A nanobody against the GTP-eEF1A C-terminal domain-containing protein

The target is the GTP-eEF1A C-terminal domain-containing protein from Panarthropoda, and the binder is a nanobody; residues are numbered sequentially along each chain shown.

Target sequence: MVQVGDKVLVQPQNEGALIKALSIDDVSVQKCFSRIVVFNIKLPITKGYSVVLHHQSLVEQAVITKLVAQLHKSSGEVVKKRPRCLVRNSNAVVELETSRPVCMELYRDVKELGRFMLRVGGVTIAAGLVTQIF

Starting nanobody, the first parent: QVQLQESGGGLVQAGGSLRLSCAVSGSGFTIDVVDWYRQAPGKQRELVASLNNVDITKYADSVKGRFTITRDNAKNTVYLQMNSLKPEDTAVYYCHASLYRRSSILETYHYWGQGTQVTVSS

Here is the predicted structure of the unmutated complex.
Amino acid sequence: MVQVGDKVLVQPQNEGALIKALSIDDVSVQKCFSRIVVFNIKLPITKGYSVVLHHQSLVEQAVITKLVAQLHKSSGEVVKKRPRCLVRNSNAVVELETSRPVCMELYRDVKELGRFMLRVGGVTIAAGLVTQIF
Amino acid sequence: QVQLQESGGGLVQAGGSLRLSCAVSGSGFTIDVVDWYRQAPGKQRELVASLNNVDITKYADSVKGRFTITRDNAKNTVYLQMNSLKPEDTAVYYCHASLYRRSSILETYHYWGQGTQVTVSS
């Protein structure tokens, strides 16, 4: 099945800029819950950890404002609510807040607009999916 | 292999109550979010209530204070308690679940139930 893009093409001219403007109008997200996989990091992640969110071609400053849950590595079940930190190779649910509203969607609705990477100092520290938007 | 089965619908008089159930069957998954949607004749399907795996809920404005979503983890079942029912609550109610598997935590799968009719008479 060929999906005609997750976005409606409105104008062919200057398509990239117009699409970006329409995405901002459609969904502007500043705070969300996300399911993440934490990579091999040296220092544990704590509440208030500053990151750079990479989503499509967008790059935006963000903060991990809540550590919502730690997920069991083998079962994926919620093991602990409100953990104090996230260590390397953890699976977790976090709350993210970007410095400005960004164009994002629930992953279940639009995969390409709900997927992201988190980076610190040029190093990718986590990958994630948007699971809820406020 | 994953299936959602709604139950608990029926005919009730205005002001009455019903409790809908959504049983999620299958193995090897974790429920991320369970939603209840409804669709009245001639209208679009709308979100009614949502519950995630850390017990955060969301409700449509039209049902706040009257409907309550809860879950029983041991039974993989989610409930929608509907109180103070009105004729405008008449619709087919659908359960929708988002889930993930341990081997695919950076993936989401989702499923719909077949629906259960709720009819509220005046």
């Amino acid at each position: 099945m060929v999906q005609v893009g997750d976005k409606v093409l409105v104008q062919p001219q200057n398509e990239g800029a117009l699409i970006k403007a329409l995405s901002i109008d459609d969904v502007s997200v500043q705070k969300c819950f996300s399911r993440i996989v934490v990579f091999n990091i040296k220092l544990p992640i704590t509440k208030g950890y500053s990151v750079v969110l990479h989503h499509q071609s967008l790059v935006e400053q963000a903060v991990i404002t809540k550590l919502v849950a730690q997920l069991h590595k083998s079962s994926g079940e919620v093991v602990k609510k409100r953990p104090r930190c996230l260590v390397r190779n953890s699976n977790a649910v976090v709350e993210l807040e970007t410095s400005r509203p960004v164009c994002m969607e629930l992953y279940r609705d639009v995969k390409e607009l709900g997927r992201f990477m988190l980076r610190v100092g040029g190093v990718t520290i986590a990958a994630g999916l948007v699971t809820q938007i406020f | 292999q994953v299936q959602l089965q709604e139950s608990g619908g029926g005919l009730v008089q205005a002001g009455g109550s019903l409790r809908l159930s959504c049983a999620v069957s299958g193995s090897g998954f974790t429920i991320d979010v369970v939603d209840w949607y409804r669709q009245a004749p001639g209208k679009q399907r709308e979100l009614v209530a949502s519950l995630n795996n850390v017990d955060i809920t969301k409700y449509a404005d039209s049902v706040k204070g009257r409907f309550t979503i809860t879950r029983d983890n041991a039974k993989n079942t989610v409930y929608l308690q509907m109180n103070s029912l009105k004729p405008e609550d008449t619709a087919v109610y659908y359960c929708h679940a988002s889930l993930y598997r341990r081997s695919s935590i950076l993936e989401t799968y989702h499923y719909w139930g077949q629906g259960t009719q709720v009819t509220v008479s005046s």

Every structure here is computed, not measured, and each change in binding reflects how a structure prediction model scored that variant's interface.

The first design carried one swap, Thr30 to Val. With it in place, the binder's hold on the target was predicted to tighten, so it became the parent. Thr30, in the first binding loop, had hydrogen-bonded to target Glu77 and the backbone of Ser75 while packing on Gly76 and Glu77. Val30 kept only the packing. Arg102, in the binder's third loop, now formed a salt bridge with Glu77 and a hydrogen bond to the Ser75 backbone. Perhaps the new charge pairing more than repaid the lost polar contacts.

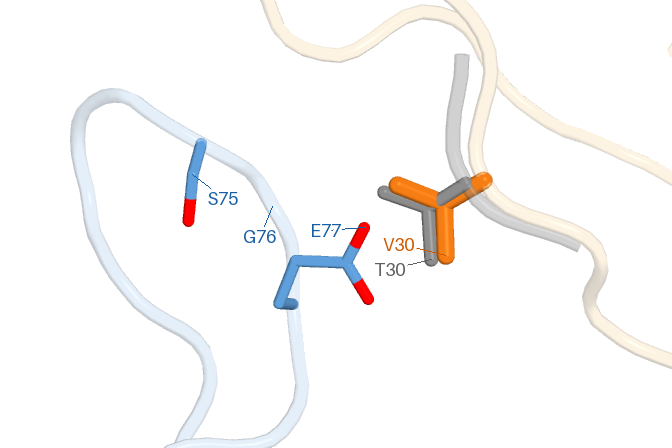
Binder swap Thr30 to Val, old side chain gray and new one orange, with target residues Ser75, Gly76 and Glu77 in blue. These views use one predicted model apiece and draw its polar contacts as dashes; the text goes by what most predictions agree on, which may be fewer bonds.

The next design combined Val33 to Ile, Tyr100 to Phe and His110 to Ala. This variant was predicted to engage the target more strongly than the parent did, and it was carried forward. Ile33, in the first loop, still packed on target Gln132. In the third loop, Phe100 kept its packing on Arg35 and Gly76 but lost Tyr100's hydrogen bond to the Gly76 backbone, while Ala110 gave up His110's bond to the Arg108 backbone and made little contact there. Greasier side chains may have helped, but the three swaps cannot be separated.

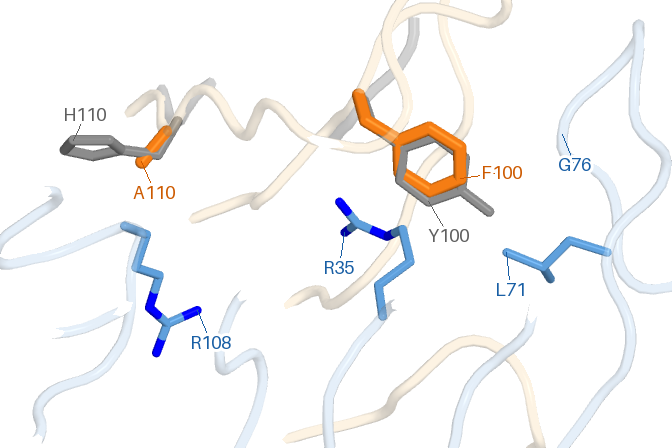
Binder swaps Tyr100 to Phe and His110 to Ala, near target residues Arg35, Leu71, Gly76 and Arg108.

Then came Asn53 to Ile, in the second loop. Following this swap, the binder was predicted to bind the target more strongly, and the design became the parent. Both side chains packed on target Val78, and the backbone of neighboring Val54 gained a hydrogen bond to Lys81. A likely reason is that greasy Ile suits greasy Val78 better than polar Asn does.

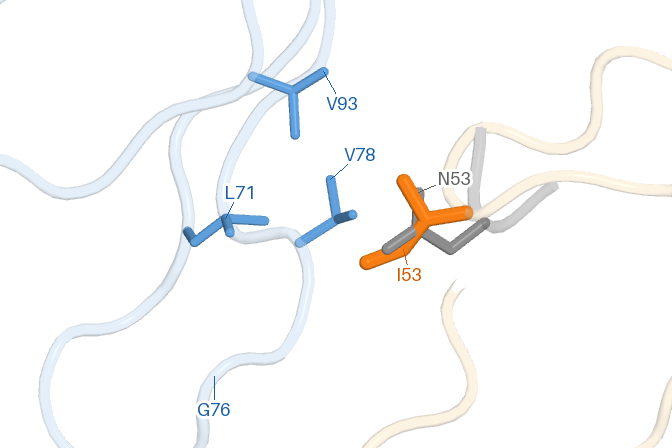
Binder swap Asn53 to Ile, with target residues Leu71, Gly76, Val78 and Val93.

Leu106 to Phe was tried next, in the third loop. Predicted affinity against the parent: similar, so the parent stayed. Leu106 had packed on target Val37, Ala127 and Gly128; Phe106 reached Ile36 and Leu129 as well. Meanwhile Glu107 lost its backbone hydrogen bond to Arg35 and its contacts with Tyr107 of the target. The wider greasy contact may have been offset by those losses.

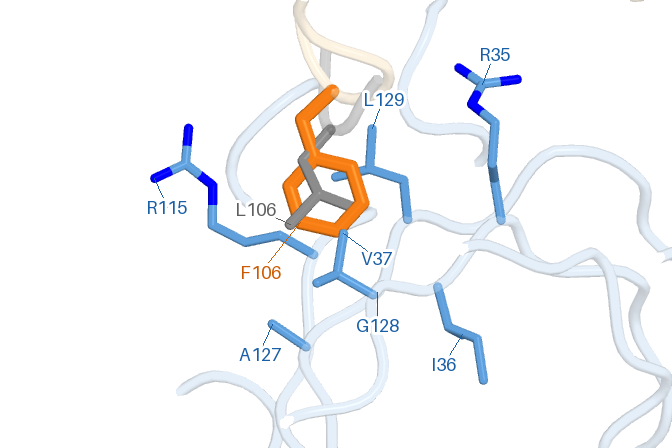
Binder swap Leu106 to Phe, with target residues Arg35, Ile36, Val37, Arg115, Ala127, Gly128 and Leu129.

Another design was built from the parent with Arg102 to Ser. Toward the target, it was predicted to be neither stronger nor weaker, and it was not adopted. Arg102 had made a salt bridge with Glu77 and a hydrogen bond to the Ser75 backbone, and had packed on Ser75. Ser102 kept the packing and bonded to the Ser74 backbone instead. Losing the charge pair cost little in the prediction, perhaps because the smaller polar side chain still found a partner.

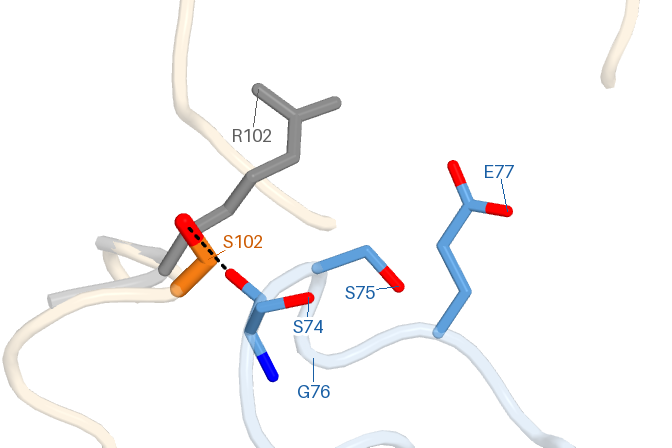
Binder swap Arg102 to Ser, with target residues Ser74, Ser75, Gly76 and Glu77.

The following design changed all three loops: Asp35 to Glu, Asn52 to Phe and Thr108 to Tyr. With these swaps present, the binder's hold was predicted to loosen greatly, and the parent was kept. Glu35 preserved the salt bridge with target Arg108. Phe52 still packed on Gln132 but lost Asn52's hydrogen bond to it. Tyr108 lost Thr108's bond to Arg35, though it gained packing on Leu129 and Thr131. Contacts by Val30, Ile33 and Val54 also disappeared. The bulkier side chains may have disturbed their surroundings, but no single swap can be blamed.

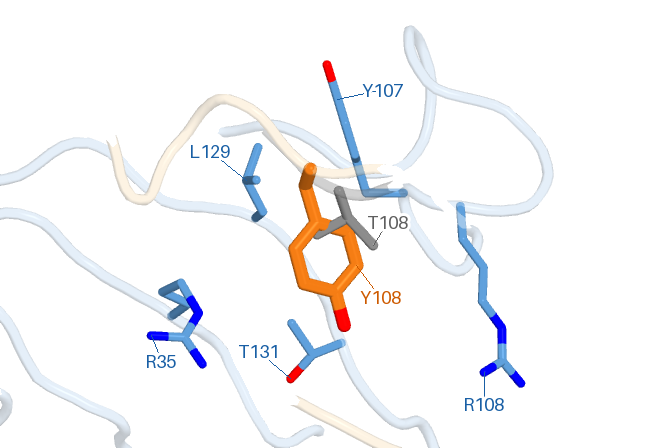
Binder swap Thr108 to Tyr, with target residues Arg35, Tyr107, Arg108, Leu129 and Thr131.

Next, Ile33 went back to Val. The Ile33 to Val variant was predicted to engage the target as strongly as the parent did, and the parent remained. Ile33 had packed on target Thr131 and Gln132, whereas Val33 touched only Gln132. Both are greasy and similar in size, which may be why the trimmed contact mattered little.

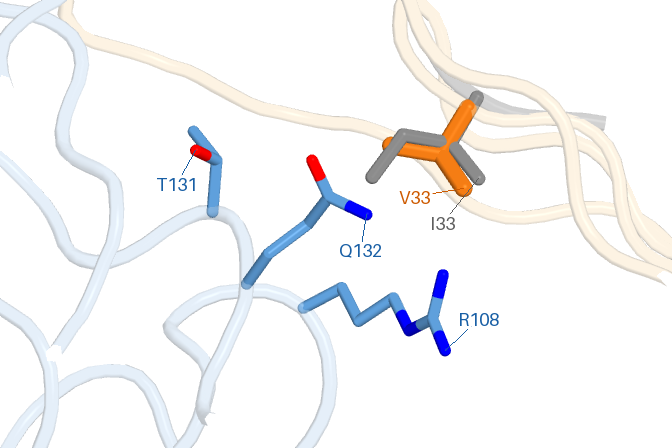
Binder swap Ile33 to Val, with target residues Arg108, Thr131 and Gln132.

A further design joined Asp32 to Glu with two reversions, Phe100 to Tyr and Ala110 to His. Following these swaps, the binder was predicted to bind about as strongly as before, so nothing was carried forward. Glu32 kept Asp32's salt bridge with target Arg35 and added packing on Thr131. Tyr100 and His110 recovered their hydrogen bonds to the backbones of Gly76 and Arg108. Val54's backbone bond to Lys81 and Ile105's packing on Val37 were lost, which may have balanced the gains.

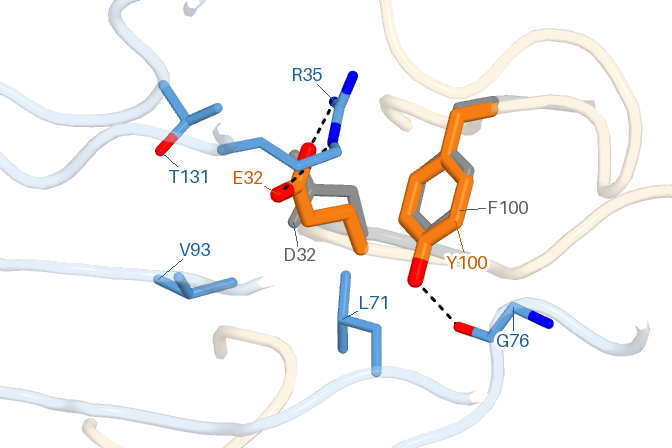
Binder swaps Phe100 to Tyr and Asp32 to Glu, with target residues Arg35, Leu71, Gly76, Val93 and Thr131.

The next trio was Ile33 to Asn, Ile105 to Val and Leu106 to Val. Predicted affinity against the parent: far lower, and the design was dropped. Asn33 lost the packing on target Thr131 and Gln132. Val105 kept its backbone hydrogen bond to Arg35 but no longer touched Val37, and Val106 kept Val37 while losing Ala127 and Gly128. Glu107 also lost its salt bridge with Lys111. Together the swaps removed greasy surface, a plausible reason for the drop, though their shares are unknown.

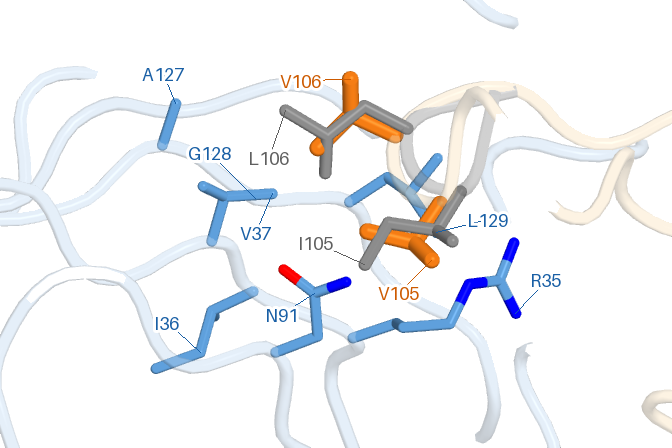
Binder swaps Leu106 to Val and Ile105 to Val, with target residues Arg35, Ile36, Val37, Asn91, Ala127, Gly128 and Leu129.

Phe100 to Leu was then built from the parent as a lone swap. Toward the target, it was predicted to be the weaker binder, and the parent stood. Both side chains packed on target Arg35 and Gly76. Elsewhere, Val54's backbone bond to Lys81 and Arg102's bond to the Ser75 backbone were lost. Since Leu is greasy too, the flat aromatic ring may be what this spot favors.

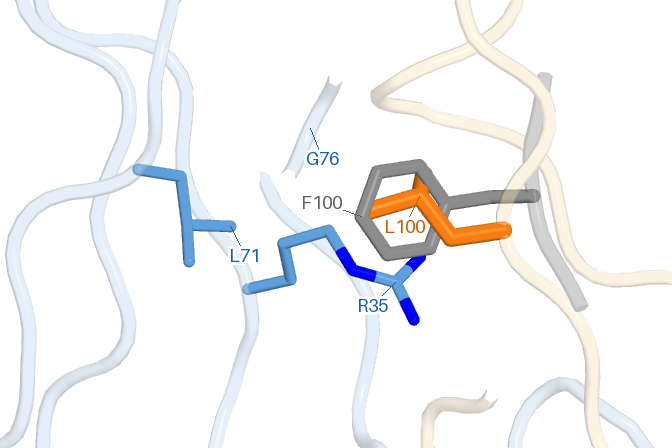
Binder swap Phe100 to Leu, with target residues Arg35, Leu71 and Gly76.

Ser98 to Trp, also in the third loop, followed. With it present, the binder's hold was predicted to stay about the same, and the parent was unchanged. Ser98 had hydrogen-bonded to target Arg108; Trp98 made only slight contact with Tyr107. Asp35's salt bridge with Arg108 and His96's packing there vanished too, while Leu106 gained Leu129. The contacts do not explain why such losses cost so little.

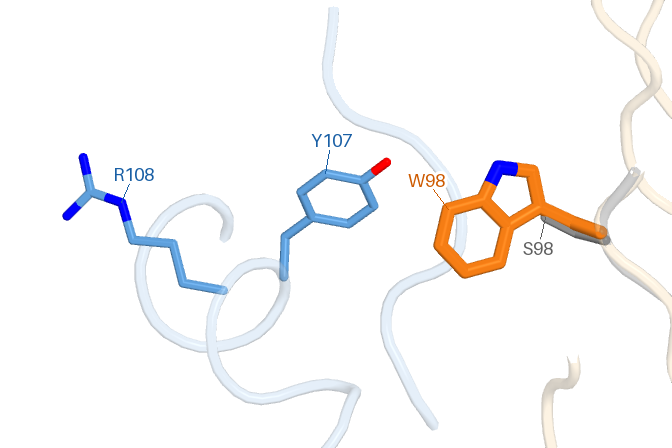
Binder swap Ser98 to Trp, with target residues Tyr107 and Arg108.

Another design brought together His96 to Arg, Ile105 to Leu and Leu106 to Pro. This variant was predicted to engage the target far less strongly than the parent did, and it was set aside. Arg96 sat near target Arg108, a like charge, though it paired with Asp109. Leu105 took over packing on Val37, Ala127 and Gly128 but lost Ile105's backbone bond to Arg35, and Pro106 made little contact. The lost backbone bonding and greasy packing may both have hurt, with no way to apportion the damage.

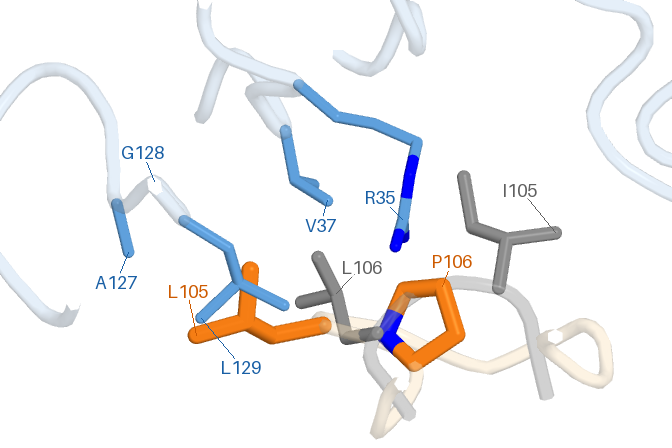
Binder swaps Ile105 to Leu and Leu106 to Pro, the old binder laid onto the new pose, with target residues Arg35, Val37, Ala127, Gly128 and Leu129.

Arg102 to Ile came next. Following this swap, the binder was predicted to bind the target as strongly as before, so the parent held its place. Ile102 lost the salt bridge with Glu77 and the bond to the Ser75 backbone, keeping only packing on Ser74 and Ser75. This position seems not to depend on charge.

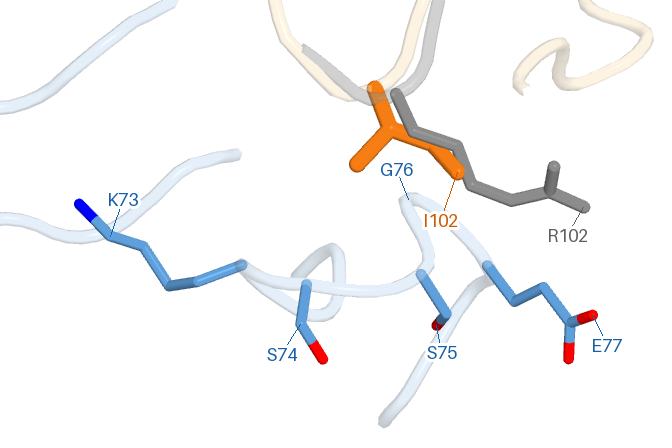
Binder swap Arg102 to Ile, with target residues Lys73, Ser74, Ser75, Gly76 and Glu77.

The same residue was changed again, Arg102 to Asn. Predicted affinity against the parent: similar, and the parent stayed. Asn102 kept the hydrogen bond to the Ser75 backbone and the packing on Ser75, losing only the salt bridge with Glu77. That again suggests the charge pair adds little.

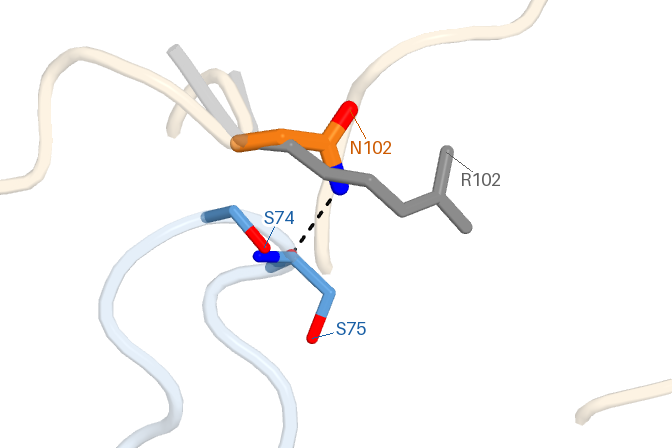
Binder swap Arg102 to Asn, the old binder laid onto the new pose, with target residues Ser74 and Ser75.

A design with Ile53 to Leu, Val54 to Gln and Phe100 to Glu was built from the parent. Toward the target, it was predicted to be by far the weaker binder, and it was rejected. The model could not place this variant reliably, so its new contacts cannot be read. In the parent, Ile53 packed on target Val78, Val54 on Val68 and Lys81, and Phe100 on Arg35 and Gly76. Putting polar Gln and charged Glu where greasy side chains had packed is a plausible cause, but the swaps were not tested apart.

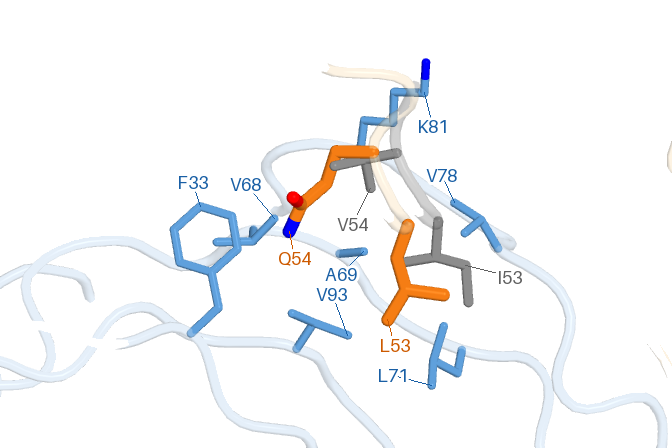
Binder swaps Val54 to Gln and Ile53 to Leu, the variant laid onto the earlier design's pose, with target residues Phe33, Val68, Ala69, Leu71, Val78, Lys81 and Val93.

Ser103 to Gly, in the third loop, was next. With it in place, the binder's hold was predicted to stay level, and the parent was retained. Ser103 had no steady contact with the target, while Gly103 formed a backbone-to-backbone hydrogen bond with Ser74. One added bond at a marginal spot may simply be too little to register.

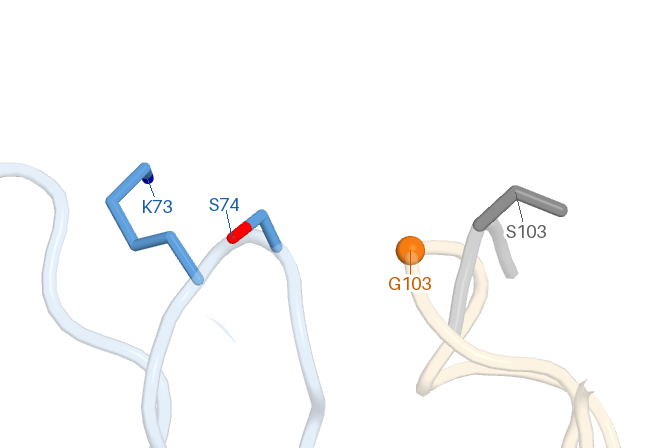
Binder swap Ser103 to Gly, with target residues Lys73 and Ser74.

The next design combined Val54 to Ile, Arg102 to Asn and Ala110 to Trp. This variant was predicted to engage the target more strongly than the parent did, and it became the new parent. The binder's pose shifted. Ile54 still packed on target Val68 and Lys81, though without the backbone bond, and Asn102 packed on Ser75. Trp110 covered Gln13, Ala17 and Lys20, where Ala110 had touched only Arg108. Asp35 exchanged its salt bridge with Arg108 for one with Lys20. Trp110's large new contact may have helped, but the credit belongs to the set.

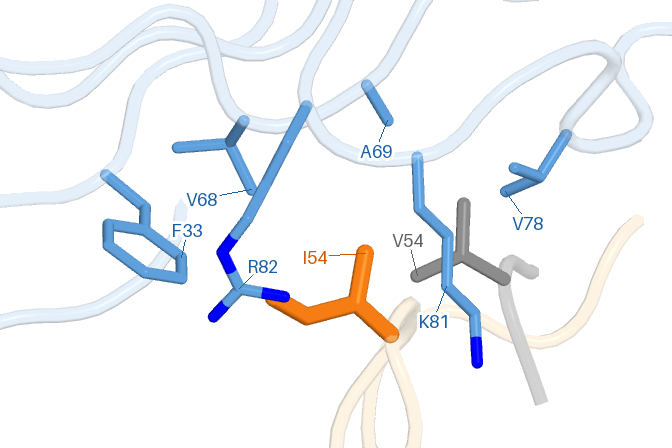
Binder swap Val54 to Ile, with target residues Phe33, Val68, Ala69, Val78, Lys81 and Arg82.

From that parent came His96 to Thr, Asn102 to Thr and Leu106 to Phe. Following these swaps, the binder was predicted to bind the target more weakly, and the parent was kept. Thr96 lost His96's packing on target Gly16, while Thr102 still packed on Ser75. Phe106 added Ile36 but lost Leu106's backbone bond to Arg115. The pose shifted again: Asp35 returned from Lys20 to Arg108, and Glu107 lost its salt bridge with Arg115 and its backbone bond to Arg35. Those polar losses may outweigh the added packing, though the swaps remain entangled.

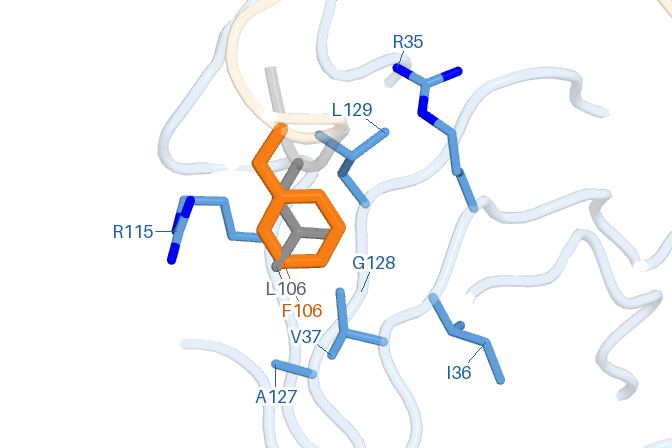
Binder swap Leu106 to Phe, with target residues Arg35, Ile36, Val37, Arg115, Ala127, Gly128 and Leu129.

The overall best was therefore the design with Ile54, Asn102 and Trp110, predicted to bind far more strongly than the starting nanobody.

Final sequence: QVQLQESGGGLVQAGGSLRLSCAVSGSGFVIDIVDWYRQAPGKQRELVASLNIIDITKYADSVKGRFTITRDNAKNTVYLQMNSLKPEDTAVYYCHASLFRNSSILETYWYWGQGTQVTVSS

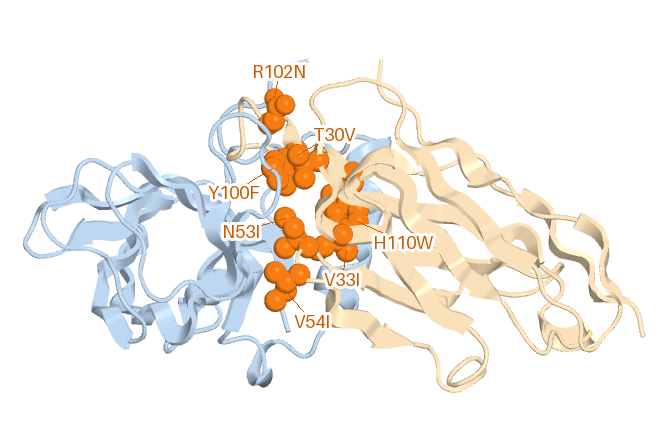
The whole final complex, target pale blue and binder pale orange, with side chains that differ from the start shown as orange spheres.

What the predictions favor for this target is a greasy core framed by charge pairs. At binder positions 105 and 106, Ile and Leu packed around target Val37, Ala127 and Gly128; designs with Val at both, or with Leu and Pro, fell far behind, though always alongside another swap. Phe106 was tolerated alone but appeared in a weaker trio later. Position 100 favored an aromatic ring against Arg35 and Gly76: Tyr and Phe both served, and Leu alone was weaker. Val at 30 and Ile at 53 each helped alone. Position 33 accepted Val or Ile, and 54 accepted Val or Ile; polar replacements at 33, 54 and 100 appeared only in designs that failed badly, so avoiding them there is sensible but unproven. Acidic residues at 32, 35, 55 and 107 met basic target residues and are worth keeping. Trp110 is promising over Gln13, Ala17 and Lys20, but was tested only in company. Position 102 was forgiving, with Arg, Ser, Ile and Asn all similar in single swaps, which leaves it free for tuning other properties.